A loop tyrosine marked the binding site on peptidoglycan-recognition protein 1 from Holotrichia diomphalia, the target of an 86-residue minibinder.

Target sequence: TRSGPDLCPTIISKRDWGGNAALRVGYTSKPLERVVIHHTVTPECANEARCSSRMVSMQNYHMDELGYDDISYNFVIGGDGRVYEGVGWHKKGSHSPGWDSQSIGIAFIGDFTNKLPSREMLDAAKDLIVCAIELGELTRGYKLLGARNVKATKSPGDKLYREIQNWEGFTRRP

Starting binder: MSKELRRQQWKTLKELSYLIFKAKYGEYSDEELEKRSKEILKLLEKYMPELAKKYKKKYPGGNFKDFLEFMGERIADIDEKFEAGQ

Predicted starting complex, target first:
């Protein structure tokens, strides 16, 4: 966690978790107006080494098997409570067709259908959203949505979806 | 071949998901929905034949509303598992 005047969480860079460079980059214009919450339905991880390995595996799958130019999400929350850079700020994800250029995609590593992410994970995502506003990446009046609100998916899982309904900005209308 | 097939399956699923949501929000006419549903069904027959067969078995002679209902009940789970690599 961070304290004092800098409210942004530490973000583990793509370089630091061992990610490959994007094949192509699409850019967005800040500020964005939406955050879309996902879960990955991939194995959980409890420390930086394990979560970095999860990020590498995910990026490889998205690029090699799904045909994406990079990992699909802007940011990913690990079970260790850390934030991992996906495509990052100012760049278009591939997480929600029709909405990628207008949103920040944040994914929680794990399956949150029948359980919540830890408090540390939830706090990390909330801190990241506050950070986005402070950096001018996200409008103050942003819309917060679950992936199921913008595409045919169960993501972010029933338990996490019920949780985010209590978060500031939540709406079902993208 | 396997990688190419997987990419085509994923592309088809994303197009289906998009159509389902356009229908949900009333953004396409019935004529457009019918046209797009027929196109996507042909892709499913080619790249995901077991799913296409299940649809046709349940709705012989079904229209685009039957197609979208059938797929809307099933695609969320399929899409999520596919995206995760499962």
């Amino acid at each position: 966690t961070r304290s004092g005047p800098d409210l942004c969480p530490t973000i583990i860079s793509k370089r630091d978790w061992g990610g490959n460079a994007a094949l192509r980059v699409g850019y967005t214009s800040k500020p964005l107006e939406r955050v879309v919450i996902h879960h990955t339905v991939t194995p959980e991880c409890a420390n930086e080494a394990r979560c970095s390995s999860r990020m590498v595996s995910m990026q490889n799958y998205h690029m090699d098997e799904l045909g994406y130019d990079d990992i699909s999400y802007n940011f990913v929350i690990g079970g260790d409570g850390r934030v991992y850079e996906g495509v990052g700020w100012h760049k278009k994800g591939s997480h929600s067709p029709g909405w990628d250029s207008q949103s920040i995609g944040i994914a929680f590593i794990g399956d949150f259908t029948n359980k919540l992410p830890s408090r540390e994970m939830l706090d990390a995502a909330k801190d990241l959203i506050v950070c986005a506003i402070e950096l001018g990446e996200l409008t103050r009046g942003y819309k917060l949505l679950g992936a199921r609100n913008v595409k045919a998916t169960k993501s972010p899982g029933d338990k996490l979806y019920r949780e985010i309904q209590n978060w500031e900005g939540f709406t079902r209308r993208p | 071949m396997s990688k190419e097939l997987r990419r085509q399956q994923w592309k088809t699923l994303k197009e289906l998901s998009y159509l389902i949501f356009k229908a949900k929000y009333g953004e396409y006419s019935d004529e457009e929905l019918e046209k797009r549903s027929k196109e996507i069904l042909k892709l499913l027959e080619k790249y995901m034949p077991e799913l296409a067969k299940k649809y046709k078995k349940k709705y012989p002679g079904g229209n685009f509303k039957d197609f979208l209902e059938f797929m809307g009940e099933r695609i969320a789970d399929i899409d999520e598992k596919f995206e995760a690599g499962q």

Binder helix 1 met that tyrosine, Y68, and ran from target residues M63–G67 to N149–A152. Helix 4 reached target H39, V41, Y61 and the loop around T153. Each round changed the best design so far, the incumbent. All structures and outcomes were computed, and none came from an assay.

## Round 1: F21→Q and D79→M

Binder F21, on helix 1, lay against target N149–A152, while D79, on helix 4, grazed A152 and T153. The changes were expected to leave binding about as it was and were not kept. Q21 held no steady contact, but new hydrogen bonds to target Y61 and T153 may have compensated.

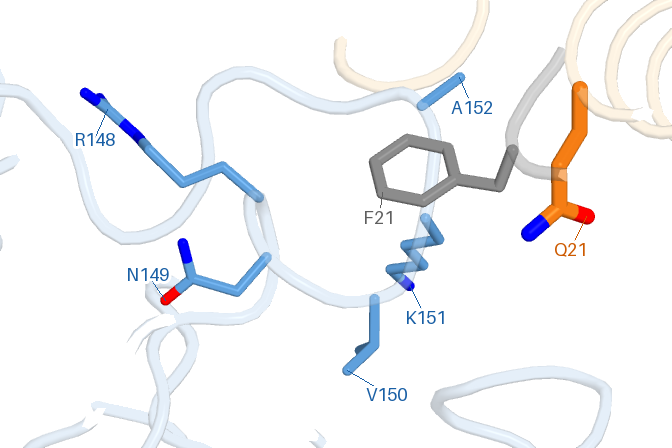
F21→Q beside target R148–A152, with the old side chain gray, the new one orange and target residues blue. These views use one predicted model apiece and draw its polar contacts as dashes; the discussion ignores those that don't recur across predictions.

## Round 2: R7→K and K14→Q

On helix 1, R7 hydrogen-bonded to the target backbone at M63 and D64 and touched G67, while K14 brushed Y68 and P97. Predicted target engagement improved, and this variant became the incumbent. K7 retained only G67, and Q14 settled against P97. A neutral amide may suit that proline better than a charge, although neither change was isolated.

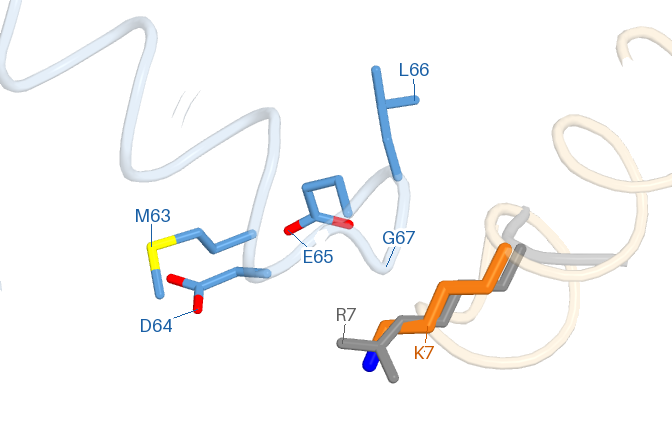
R7→K beside target M63–G67.

## Round 3: R6→I and G85→W

R6, on helix 1, formed a salt bridge with target E65, and G85, in the binder's tail, skimmed Y61. In silico, the pair looked like a downgrade and was dropped. W85 engaged target Y61 and E65, but I6 scarcely reached E65. The lost charge pairing possibly outweighed the added packing.

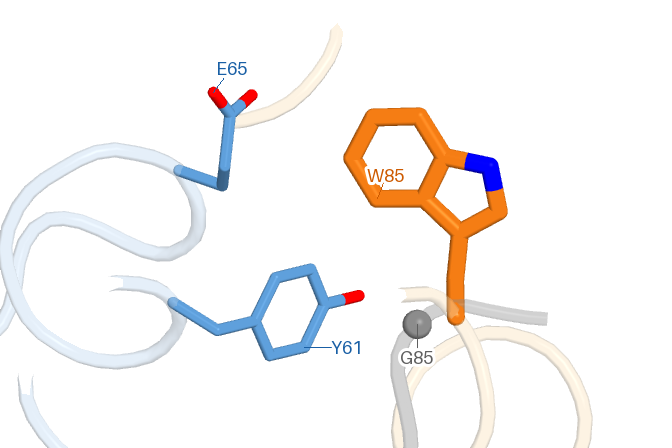
G85→W beside target Y61 and E65.

## Round 4: A76→L and E80→Q

On helix 4, A76 touched target T153, while E80 hydrogen-bonded to H39, contacted V41 and sat near D111. The changes appeared beneficial to predicted binding and were carried forward. L76 spanned target A152–K154, Q80 kept V41, and binder D79 and E83 gained hydrogen bonds to T153. Fuller packing, relief of repulsion from acidic D111, or both could account for the gain.

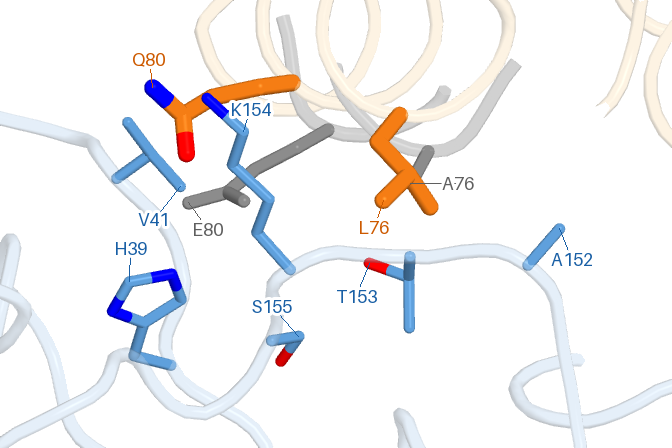
E80→Q and A76→L beside target H39, V41 and A152–S155.

## Round 5: K3→R and W10→F

On helix 1, K3 touched target E65, and W10 rested on L66 and Y68, hydrogen-bonding to the latter. The modelled interaction was greatly weakened, so the incumbent stayed. R3 gained a salt bridge to E65. F10 kept both packing partners but lacked tryptophan's ring NH, making the lost hydrogen bond a plausible cause.

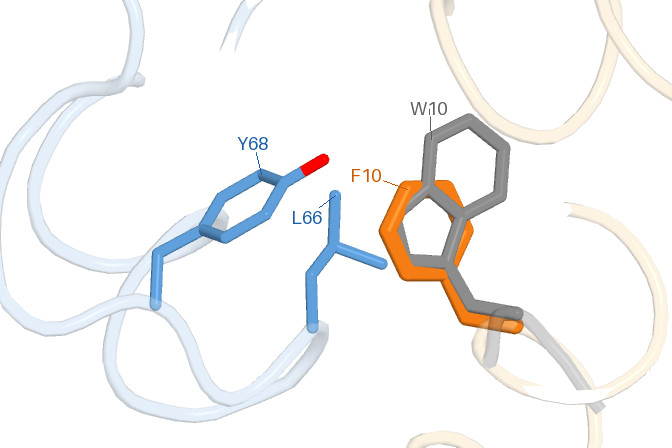
W10→F beside target L66 and Y68.

## Round 6: E32→K and L44→I

Neither E32 nor L44, both on binder helix 2, had steady target contact. The changes were expected to weaken binding sharply and were discarded. The replacements also stayed off the target, so direct contacts did not explain the result. Binder Y25 lost its hydrogen bond to target N149, perhaps through a shift in helix packing.

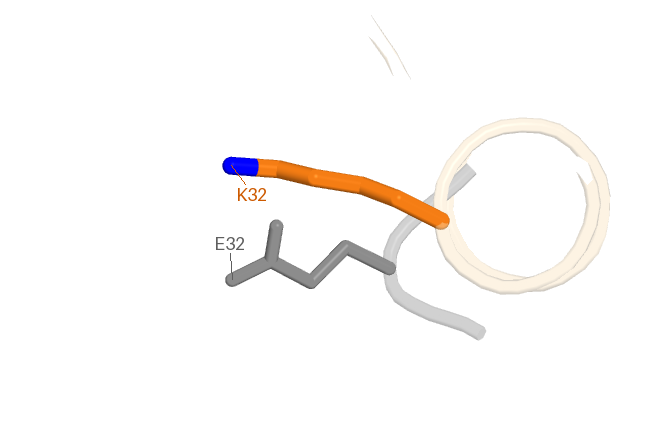
E32→K, with no target residue near enough to draw.

## Round 7: Q14→F and D79→S

In the incumbent, Q14 only grazed target Y68 and P97, while D79 hydrogen-bonded to T153. Computed engagement was greatly reduced, and the pair was rejected. The binder could not be placed with confidence, leaving the structural cause unresolved.

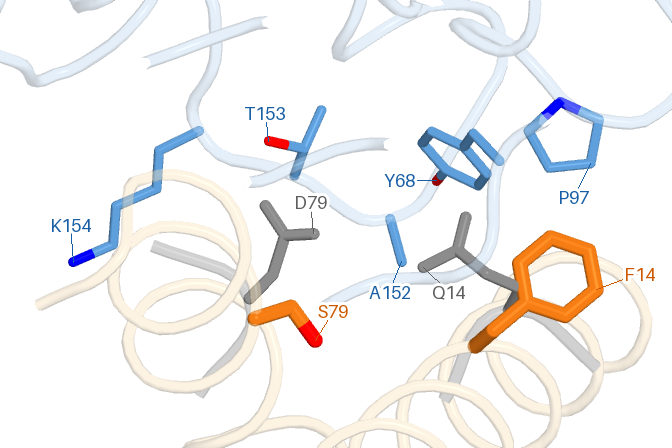
Q14→F and D79→S with target Y68, P97 and A152–K154.

## Round 8: K7→H and Q14→K

Binder K7 lay along target E65–G67, and Q14 lightly touched Y68 and P97. Computationally, this looked like a large downgrade, and the incumbent stood. H7 made hydrogen bonds to the target backbone and K14 remained peripheral, but binder K3, R6 and Y18 lost packing. The ring may have displaced helix 1, or the restored charge may have been unfavorable.

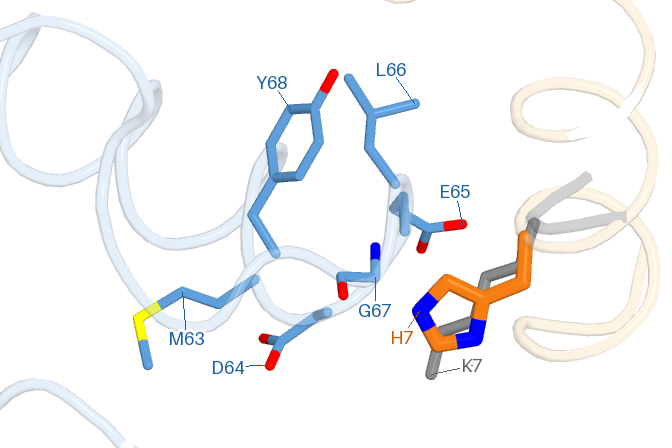
K7→H beside target M63–Y68.

## Round 9: S17→M and L76→Y

S17, on helix 1, hydrogen-bonded to the backbone of target A152, and L76 covered A152–K154. The changes appeared highly detrimental to predicted binding and were not kept. Y76 retained the leucine's partners, whereas M17 traded the hydrogen bond for packing against K151 and A152. Two larger side chains may have crowded this loop.

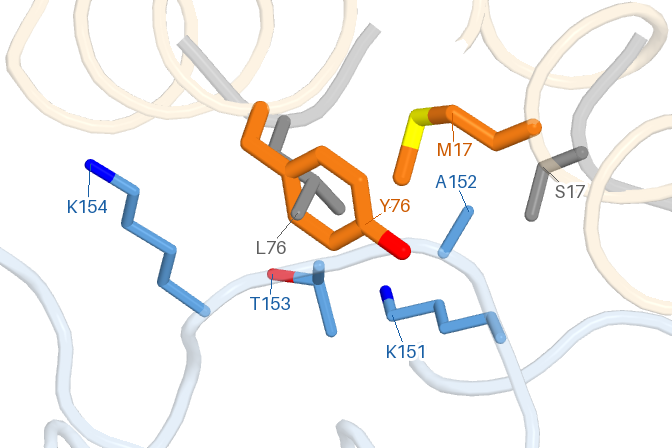
L76→Y and S17→M beside target K151–K154.

## Round 10: W10→L and G85→Y

Binder W10 engaged target L66 and Y68, while G85 hardly reached Y61. In this variant the predicted interaction was much weaker, and the incumbent remained. No reliable arrangement of the complex emerged. Leucine lacks tryptophan's broad ring and hydrogen-bond donor, a possible cause, although the tail change could also have contributed.

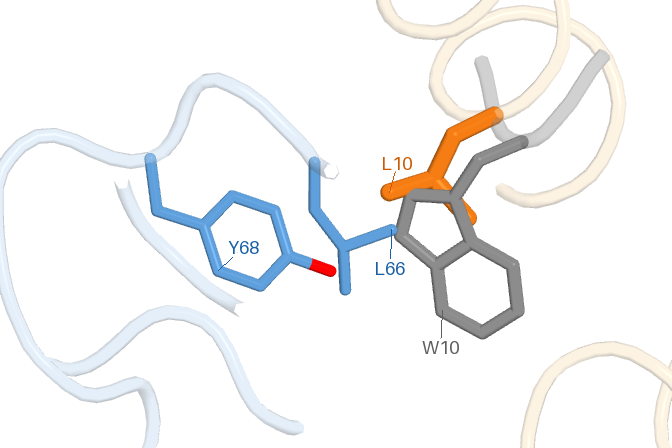
W10→L with target L66 and Y68.

## Round 11: L76→Y and D79→S

Binder L76 lay across target A152–K154, and D79 hydrogen-bonded to T153. The pair was expected to leave binding essentially unchanged and was not adopted. Y76 contacted A152 and T153, while S79 lost the hydrogen bond. Tolerance of both changes suggested that Q14→F in round 7 and S17→M in round 9 had been the liabilities, at least in those pairings.

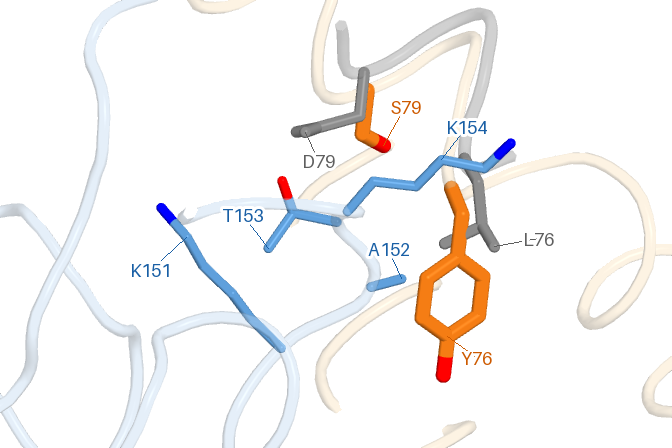
L76→Y and D79→S beside target K151–K154.

## Round 12: W10→H and E83→H

Binder W10 contacted target L66 and hydrogen-bonded to Y68, and E83, on helix 4, bonded to T153. Predicted engagement fell far below that of the incumbent, which was retained. The binder's placement was too uncertain to assign contacts. Histidine can donate a hydrogen bond, so tryptophan's size may also have mattered, although E83→H confounded that reading.

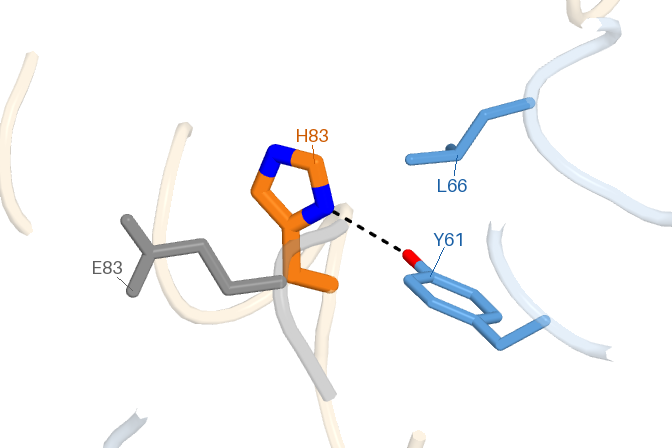
E83→H with target Y61 and L66, the old binder overlaid on the new pose.

## Round 13: K3→R and K7→R

Binder K3 touched target E65, and K7 ran along E65–G67. In silico, the exchange looked like a wash, so both lysines stayed. R3 added a salt bridge to E65, and both arginines hydrogen-bonded to the target backbone. Such bonds may bring little net benefit where water competes for them.

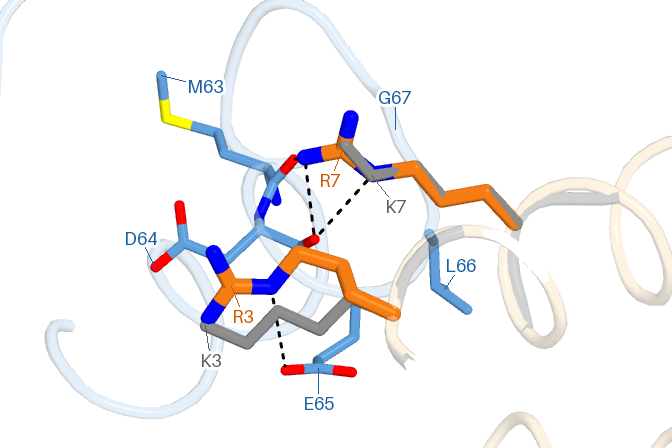
K7→R and K3→R beside target M63–G67.

## Round 14: K7→I and G85→A

Binder K7 rested against target E65–G67, and G85 brushed Y61. Predicted binding deteriorated steeply, and neither change was kept. I7 retained the same partners and A85 packed against Y61, yet binder F21 lost target N149 and K151. The local contacts did not explain the size of the decline.

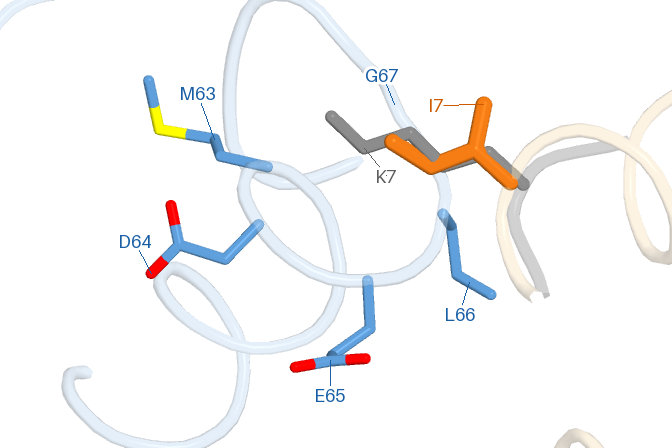
K7→I beside target M63–G67.

## Round 15: Y18→M and F21→M

On helix 1, Y18 lay against target P97 and F21 against N149–A152. The changes appeared slightly beneficial to modelled binding and were adopted. M18 kept P97, and M21 kept V150 and K151. Binder I20 gained contact with target A152, and Y25 bonded to the R172 backbone, suggesting that flexible side chains let the helix settle a little differently.

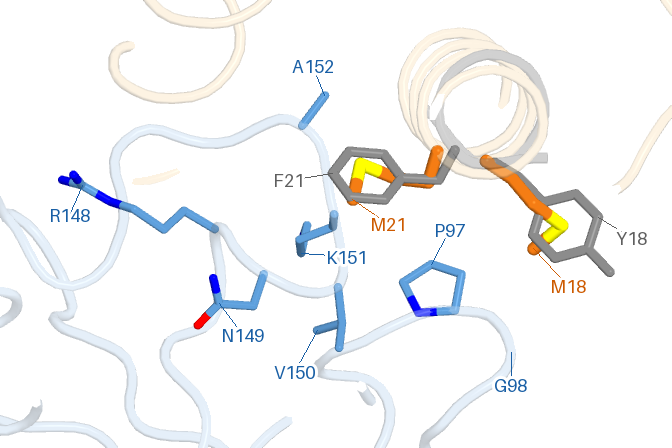
F21→M and Y18→M beside target P97, G98 and R148–A152.

## The resulting design

The round 15 variant was the best overall, with predicted binding far better than the start's. It carried R7→K, K14→Q, Y18→M, F21→M, A76→L and E80→Q.

Final binder: MSKELRKQQWKTLQELSMLIMKAKYGEYSDEELEKRSKEILKLLEKYMPELAKKYKKKYPGGNFKDFLEFMGERILDIDQKFEAGQ

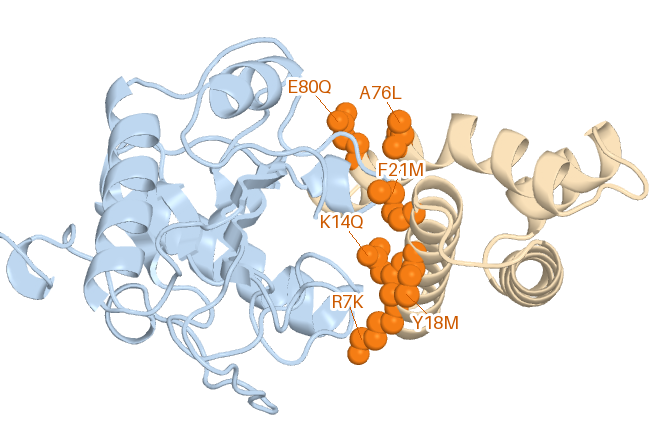
The final complex, with the target pale blue, the binder pale orange and side chains differing from the start as orange spheres.

Because changes came in pairs, preferences at single positions remained inferences. On helix 1, the predictions favored tryptophan at position 10 against target L66 and Y68, and long, positively charged side chains at 3, 6 and 7 near acidic D64 and E65. They also favored glutamine at 14 beside target P97, a small hydrogen-bonding residue at 17 for the A152 backbone and, slightly, methionines at 18 and 21.

On helix 4, they favored leucine at 76 against target A152–K154 together with neutral glutamine at 80, while binder D77 retained its salt bridge to K154. Position 79 appeared more permissive. The predictions argued against replacing binder W10, adding bulk at 14 or 17, placing isoleucine at 6 or 7 or histidine at 7, and assuming that helix 2 could be changed freely because it lay off the interface.